User: The target is the MPN domain of UPF0758 protein SZO_09140 from Streptococcus equi subsp. zooepidemicus: PVLSSAQVAEKMMIELGDKQQEHLVAIYLDSQNKIIEEKTIFIGTVRKSIAEPREILYYACKNMATSLIVVHNHPSGLTKPSANDYHFTEKIKRSCDYLGLICLDHIIVSKHGYYSFREKSDL

The starting nanobody, numbered sequentially along its chain, is: QVQLVESGGGLVQAGGSLRLSCAASGFTSIANVMGWYRQAPGKQRELVAAITKDGDTLYADFVEGRFTISRGNAKNTVYLQMNSLSVEDTAVYYCATKKYIDEDRVYVYWGQGTQVTVSS

Co-folded model of the target and the binder:
């Protein structure tokens, strides 16, 4: 089971930190905080603020998840959230609240570090 | 205290139609999301369709436009209109919803299911 944002961030730094394009990944969890599925939602140059929360929420329903964590990488190596990252976080959190899901965190990773919205009280 | 009651299942010929109903109680307001799932013998339970409080809908790929989820006049009633049924649609169909237990927990509630059997 997942116990902390740092635990997820360390895992995802390994999986996404070396990617040359942005990858947006949704991690779906059950009521015991066990990971049910990691789903790559989007890859490419189109900003994640365009990524539809509907697709993320569809897979939450498909997996019967009760919570999710969203993760993406910055190929630049900088983990500071952009304005679009804040906007996307707001949209997904509101959608989760509406659909009876808990958005546990939004984590930005790079090869050498991470930014957690939950840890920084931005969630 | 949350209860889900499904109805409308039965035996139908291939190509035919059925309308499933689910009534949920134990909410003081409209449930944020309600969904239909199905489970055929030997298979895992899978999403068929879901509908939000505002009427936004989601469908599994295998539905292929044949099914329609909708909300009824009652606060927490949903329907699944199933058209162009094939033998592969044979399954027990379950209604499900979610309820916050507290600020950090959500439980999923299931009905007991209704059998849909499609004969050739």
């Amino acid at each position: 089971p997942v116990l902390s944002s740092a635990q997820v961030a360390e895992k995802m730094m390994i999986e996404l930190g070396d990617k040359q394009q942005e990858h947006l990944v949704a991690i779906y969890l059950d009521s015991q905080n066990k990971i049910i599925e990691e789903k790559t939602i989007f890859i490419g140059t189109v900003r994640k603020s365009i990524a539809e929360p509907r697709e993320i929420l569809y897979y939450a329903c498909k997996n019967m998840a009760t919570s999710l964590i969203v993760v993406h990488n910055h190929p630049s190596g900088l983990t500071k959230p952009s304005a679009n990252d804040y906007h996307f976080t707001e949209k997904i959190k509101r959608s989760c609240d509406y659909l009876g899901l808990i958005c546990l965190d939004h984590i930005i990773v790079s090869k050498h570090g991470y930014y957690s919205f939950r840890e920084k009280s931005d969630l | 205290q949350v209860q889900l009651v499904e109805s409308g299942g039965g035996l139908v010929q291939a190509g035919g139609s059925l309308r499933l109903s689910c009534a949920a109680s134990g909410f003081t307001s409209i449930a944020n999301v309600m969904g239909w799932y199905r489970q055929a013998p030997g298979k895992q339970r899978e999403l068929v369709a879901a509908i939000t409080k505002d009427g936004d809908t989601l469908y599994a790929d295998f539905v292929e436009g044949r099914f329609t989820i909708s909300r009824g006049n009652a606060k927490n009633t949903v329907y699944l209109q199933m058209n162009s049924l094939s033998v592969e649609d044979t399954a027990v169909y379950y209604c499900a919803t979610k309820k916050y237990i507290d600020e950090d927990r959500v439980y999923v509630y299931w009905g007991q299911g209704t059998q849909v059997t499609v004969s050739s």

Advisor: The structures and binding outcomes here are all predictions, with no experimental measurements behind them.

User: Is binding lost with arginine in place of Lys98 and alanine in place of Val106, both in the binder's CDR3?

Advisor: No, predicted binding improves, and this mutant becomes the reference, the design that further changes build on. Lys98 hydrogen-bonds to the backbone of target Ala65, whereas arginine bonds to that of target Leu99 and rests against Thr66. Ala106 keeps valine's contact with target Ile102 but not Thr66, and binder Tyr107 gains contact with target Ser31. Neither change can be credited alone.

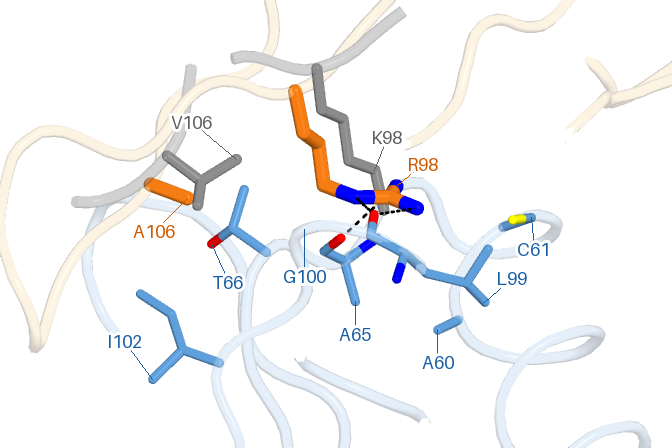
Arginine replacing Lys98 and alanine replacing Val106 near target Ala65, Thr66, Leu99 and Ile102, with old side chains gray, new ones orange and target residues blue. Each close-up shows one of several predicted models, with close polar atoms joined by dashes; a bond that most other predictions lack is treated as absent in the text.

User: Does valine in place of Asn32, in CDR1, push affinity up or down?

Advisor: Neither direction, the predictions suggest, so the reference stays. Valine lies against target Tyr98, Leu99 and Gly100 as asparagine does, but loses the hydrogen bonds to the Asp97 and Tyr98 backbone. Those bonds appear dispensable.

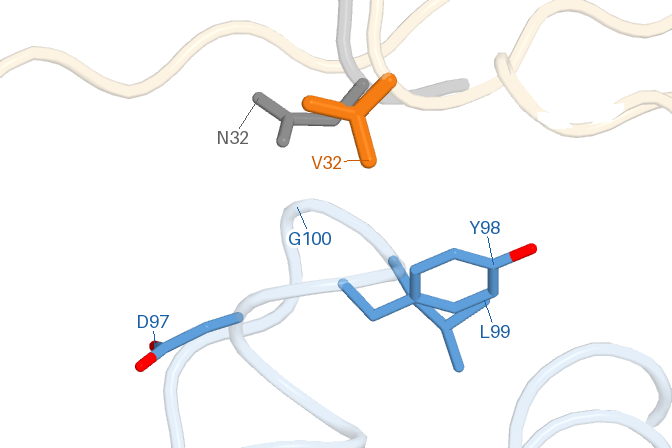
Valine replacing Asn32, beside target Asp97 through Gly100.

User: Does the mutant with methionine in place of Arg98 bind less well than the reference?

Advisor: Yes, far less well in the prediction. Arginine touches target Thr66 and bonds to the Leu99 backbone, while the mutant has no reliable placement. Methionine is long but cannot donate that hydrogen bond, which may explain the loss.

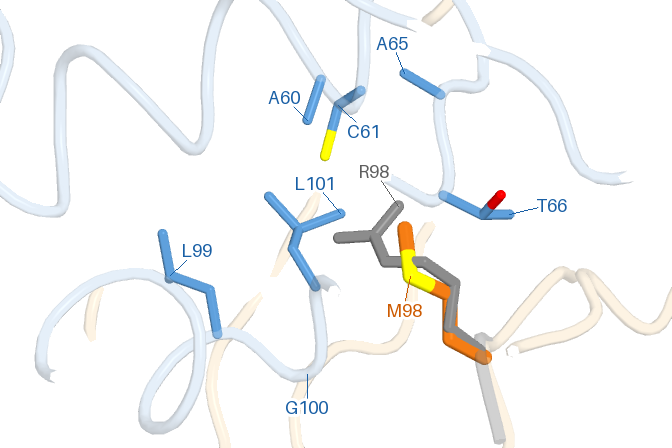
Methionine replacing Arg98, near target Ala65, Thr66 and Leu99.

User: Should lysine in place of Leu58, in CDR2, be considered a gain-of-binding change?

Advisor: No, predicted binding drops sharply. Leucine sits against target Tyr58 and Cys61, and with lysine no convincing complex emerges. Burying a charge on this largely nonpolar patch is probably costly.

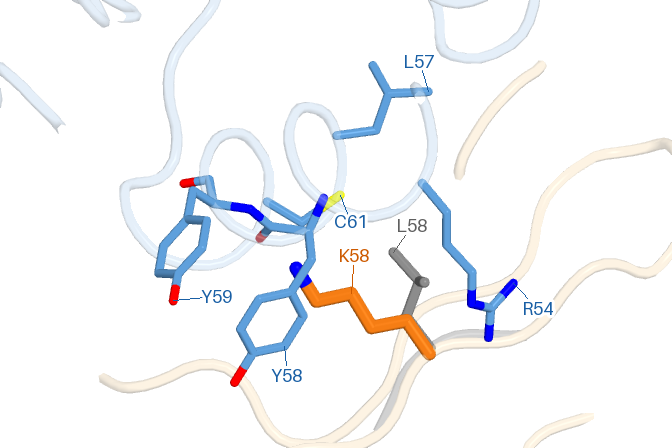
Lysine replacing Leu58, overlaid on the reference pose near target Tyr58 and Cys61.

User: Will the target be bound less tightly with glutamate in place of Leu58 and isoleucine in place of CDR3's Asp104?

Advisor: Yes, much less tightly, as modelled. The mutant's position is uncertain. Glutamate puts a charge where leucine meets target Tyr58 and Cys61, and isoleucine cannot keep aspartate's salt bridge to target Arg118. Either or both could be responsible.

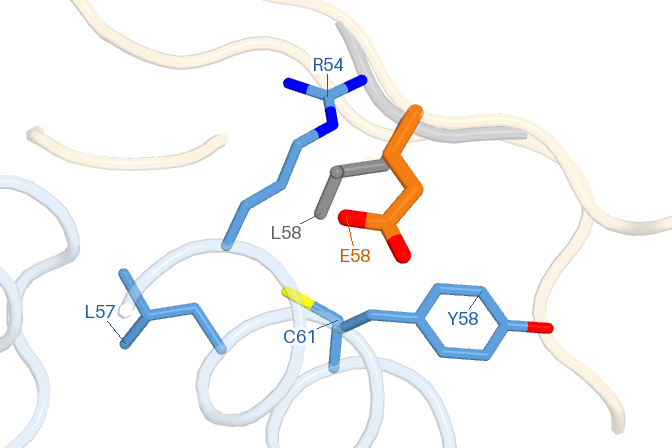
Glutamate replacing Leu58, overlaid on the reference pose near target Tyr58 and Cys61.

User: Does serine in place of Arg98 make this a weaker binder?

Advisor: Yes, it is predicted to be far weaker. No dependable binding arrangement appears. Serine can donate a hydrogen bond, but is probably too short to reach the target's Leu99 backbone or Thr66 as arginine does.

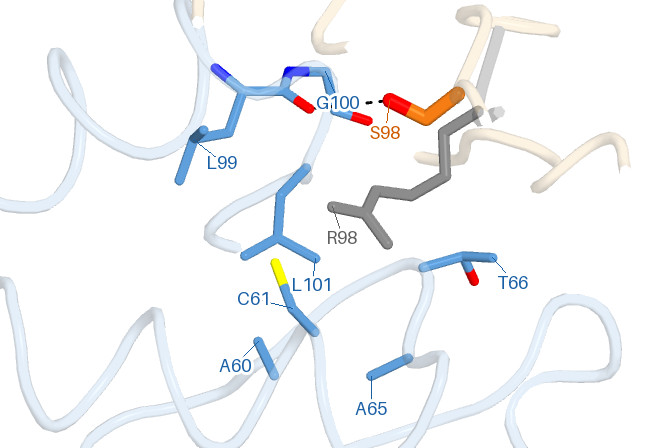
Serine replacing Arg98, near target Thr66 and Leu99.

User: Is binding lost with glutamine in place of Arg98?

Advisor: Yes, computed binding declines steeply. The complex is too uncertain to show anything replacing arginine's contacts with target Thr66 and Leu99. A fairly long, neutral hydrogen-bond donor seems insufficient, so charge or extra reach may matter.

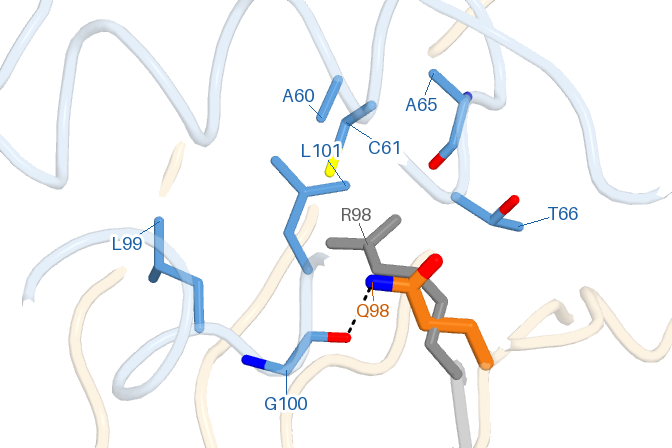
Glutamine replacing Arg98, near target Thr66 and Leu99.

User: Which way does aspartate in place of Asn32 push affinity?

Advisor: Far down, by prediction. Asparagine bonds to the backbone of target Asp97 and Tyr98, while the mutant cannot be placed with confidence. Since valine is tolerated without those bonds, the likelier problem is a negative charge near Asp97 and the backbone oxygens.

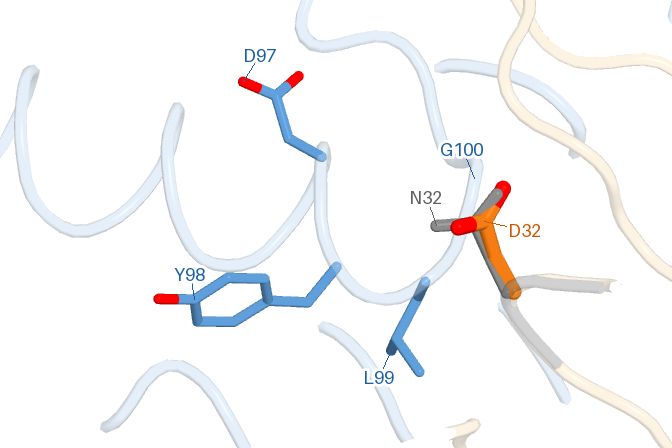
Aspartate replacing Asn32, overlaid on the reference pose beside target Asp97 and Tyr98.

User: Does the mutant with serine in place of Asp56, in CDR2, bind less well than the reference?

Advisor: Yes, it is expected to bind less well. Aspartate only grazes target Arg54, and serine only grazes target Tyr98, so local contacts explain little. Binder Arg98 also loses its bond to the target's Leu99 backbone, possibly an indirect effect.

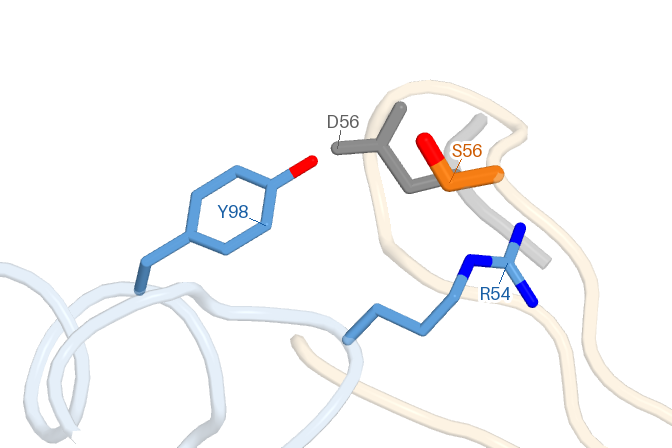
Serine replacing Asp56, with target Arg54 and Tyr98.

User: Should lysine in place of Asn32 count as a gain-of-binding change?

Advisor: Yes, it gains predicted binding and becomes the reference. Lysine gives up the bond to the target's Tyr98 backbone, but keeps the one to Asp97 and still lies along Tyr98, Leu99 and Gly100. It adds a salt bridge to Asp97, while binder Asp56 gains a hydrogen bond to target Tyr98. Charge complementarity would fit the series: negative hurts, neutral is tolerated and positive helps.

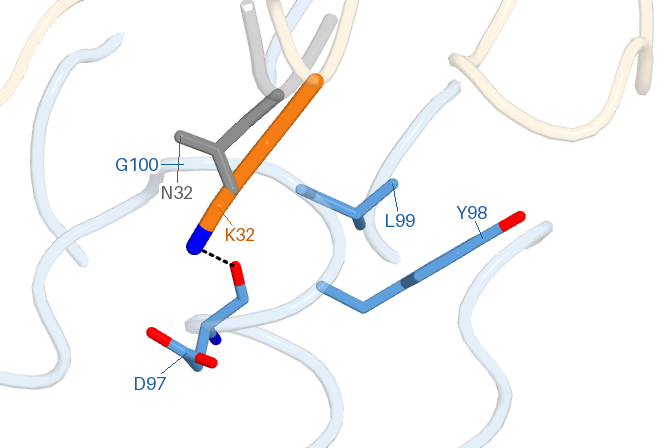
Lysine replacing Asn32, beside target Asp97 through Gly100.

User: Will the target be held less tightly with serine in place of Leu58?

Advisor: Yes, far less tightly in the prediction. Leucine now nestles against target Leu57 and Tyr58, and serine yields no trustworthy pose. Serine is uncharged, so lost hydrophobic packing may be the problem it shares with lysine and glutamate.

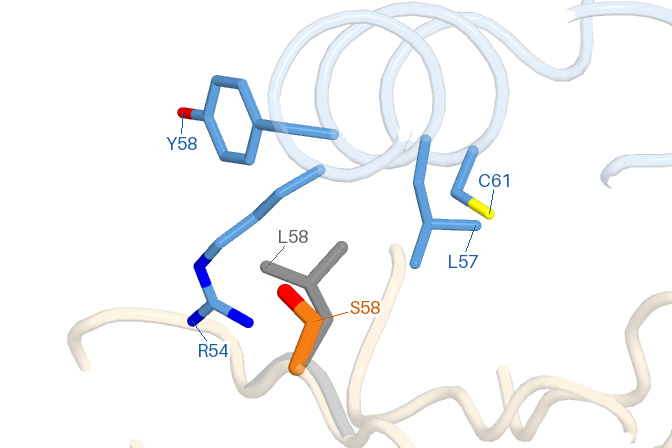
Serine replacing Leu58, overlaid on the reference pose near target Leu57 and Tyr58.

User: Do leucine in place of Val33, in CDR1, and phenylalanine in place of Thr52, in CDR2, make a weaker binder?

Advisor: Yes, a far weaker one, as computed. Binder residue 33 moves from target Leu57 and Leu99 to Cys61. Phenylalanine takes over those leucines, but loses threonine's hydrogen bond and packing with target Tyr98. Binder Asp56 also loses its bond to Tyr98, and binder Tyr107 leaves target Ser31. New contacts from binder Lys32 and Leu47, to target Asp97 and Tyr58 respectively, apparently cannot compensate.

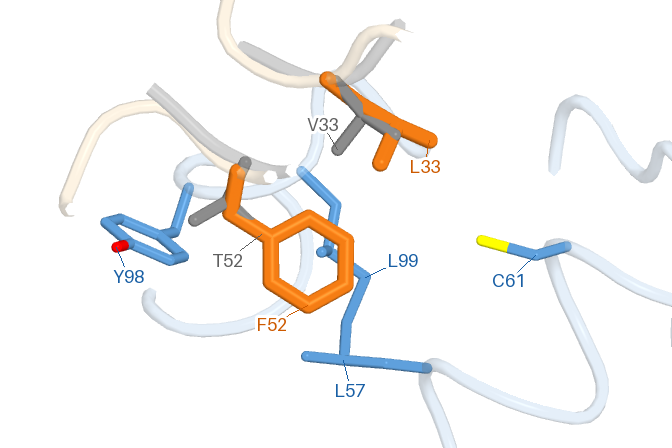
Leucine replacing Val33 and phenylalanine replacing Thr52, among target Leu57, Cys61, Tyr98 and Leu99.

User: Is binding lost with just leucine in place of Val33?

Advisor: Yes, predicted binding falls heavily. Leucine keeps contact with target Leu57 but trades Leu99 for Cys61, and binder Lys32 also loses touch with Leu99. The site seems sized for valine. This change is damaging enough alone, leaving phenylalanine's own effect unknown.

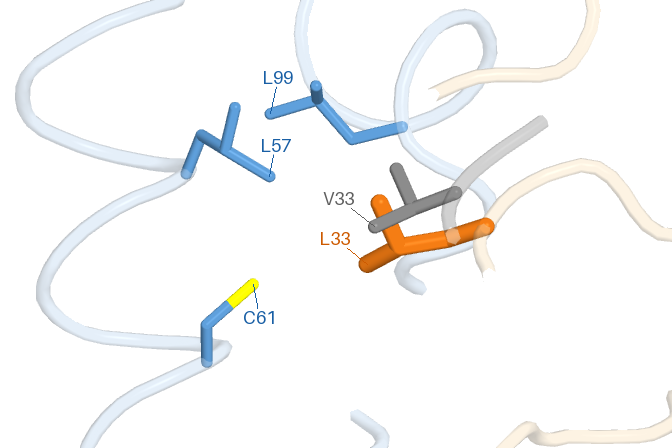
Leucine replacing Val33, among target Leu57, Cys61 and Leu99.

User: Does tryptophan in place of Arg98 move affinity up or down?

Advisor: Down a long way, as modelled. In the current reference, arginine bonds to the backbone of target Ala60 and Ala65. With tryptophan the binder sits differently, and the ring meets target Glu90. Its bulk probably does not suit arginine's site.

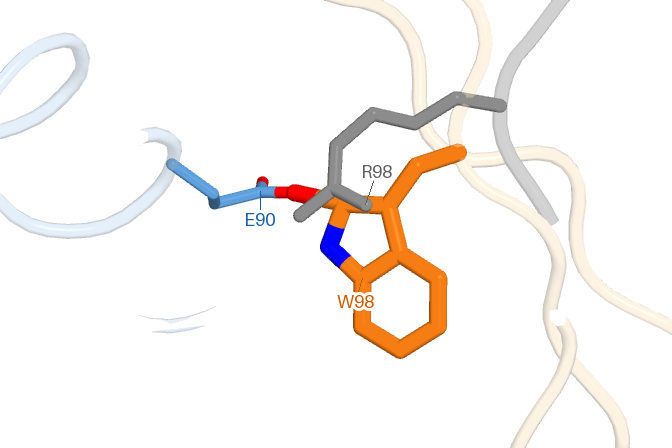
Tryptophan replacing Arg98 near target Glu90, with the reference binder overlaid on the new pose.

User: Does the mutant with histidine in place of Ala106 bind less well than the reference?

Advisor: Yes, much less well, by prediction. Alanine fits against target Ile102, while histidine leaves the binding mode unresolved. Both alanine and valine make this contact, so a larger, polar ring may crowd it.

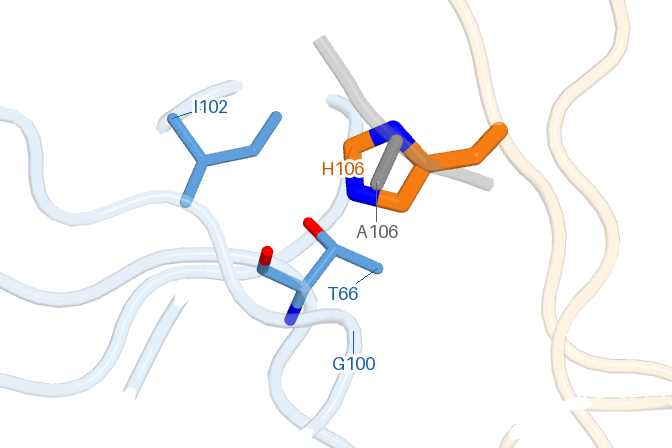
Histidine replacing Ala106, near target Thr66, Gly100 and Ile102.

User: Should arginine in place of Tyr100, in CDR3, be considered a gain-of-binding change?

Advisor: Yes, it gains computed binding and is carried forward as the reference. Tyrosine rests on target Gly100 and Ile102. Arginine keeps the Ile102 contact and adds a salt bridge to target Asp97, while binder Arg98 picks up Gly100. A long chain with a positive tip plausibly serves both the nonpolar and the acidic neighbor.

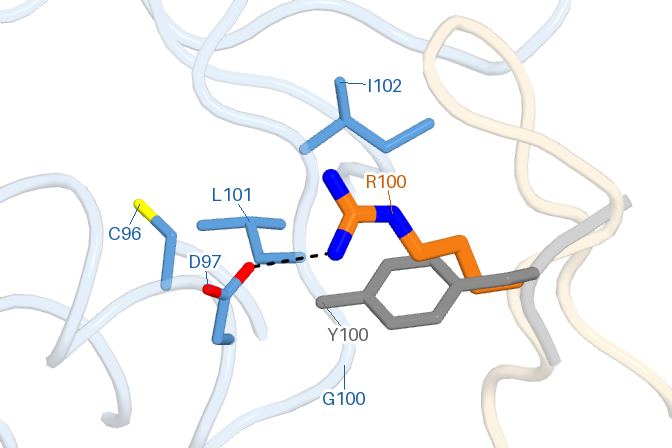
Arginine replacing Tyr100, near target Asp97, Gly100 and Ile102.

User: Will the target be bound less tightly with asparagine in place of Asp104?

Advisor: No, about equally tightly in the prediction, and the reference stays. The salt bridge to target Arg118 becomes a hydrogen bond, which seems an adequate substitute.

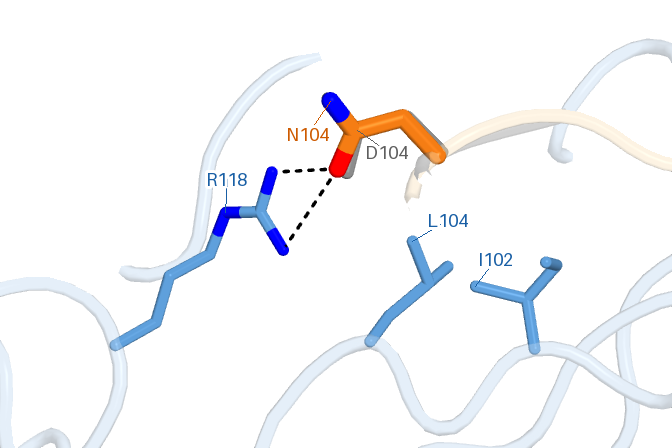
Asparagine replacing Asp104, near target Ile102, Leu104 and Arg118.

User: Does asparagine in place of Tyr107, in CDR3, make this a weaker binder?

Advisor: No, predicted binding is essentially unchanged, so the reference keeps tyrosine. Its ring leans on target Ser31, whereas asparagine only brushes Ser31 and Thr66. That packing probably contributes little.

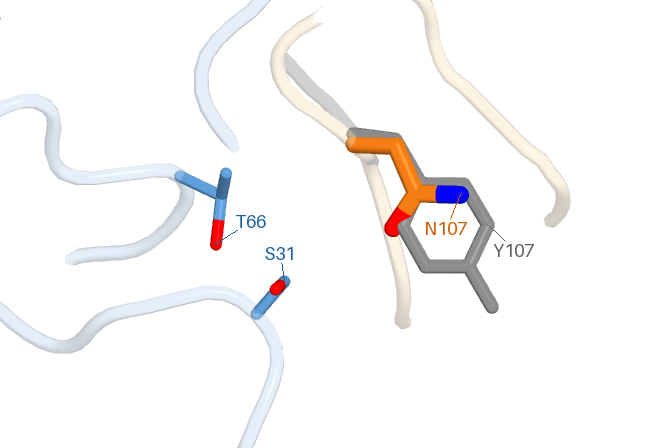
Asparagine replacing Tyr107, near target Ser31 and Thr66.

User: Which design comes out best overall?

Advisor: The one carrying Lys32, Arg98, Arg100 and Ala106. It is predicted to bind far better than the start, with moderate confidence in its modelled interface: QVQLVESGGGLVQAGGSLRLSCAASGFTSIAKVMGWYRQAPGKQRELVAAITKDGDTLYADFVEGRFTISRGNAKNTVYLQMNSLSVEDTAVYYCATRKRIDEDRAYVYWGQGTQVTVSS

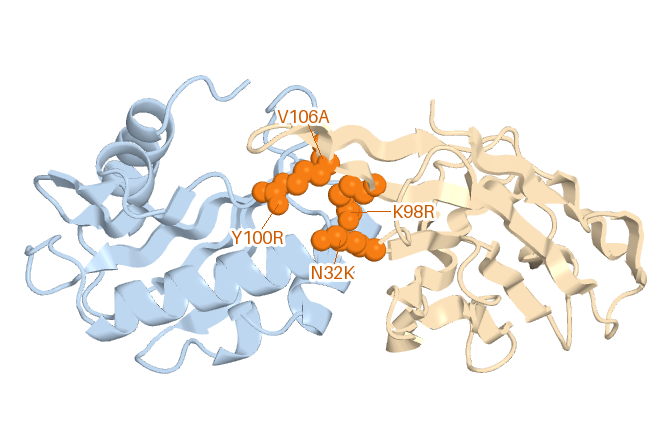
The final complex, with the target pale blue, the binder pale orange and side chains that differ from the start as orange spheres.

User: What does this target want from a binder?

Advisor: The predictions favor long, positive side chains at binder positions 32 and 100, near target Asp97. In the final model, Arg100 makes the salt bridge and Lys32 bonds to the backbone. At binder position 98 they favor arginine, which donates hydrogen bonds to the target backbone, though its partners vary between models.

They also favor closely fitting nonpolar residues: binder Val33 against target Leu57 and Leu99, binder Leu58 against target Leu57 and Tyr58, and a small residue at 106 against target Ile102. Binder Thr52, Asp54 and Asp56 hydrogen-bond to target Tyr98, while framework Tyr37, Leu47 and Trp110, all untested, cover target Cys61 and Met64. Binder positions 104 and 107 tolerate asparagine.

The predictions argue against a negative charge at binder position 32, extra bulk at 33 or 106, serine at 56, polar or charged residues at 58, and methionine, serine, glutamine or tryptophan at 98.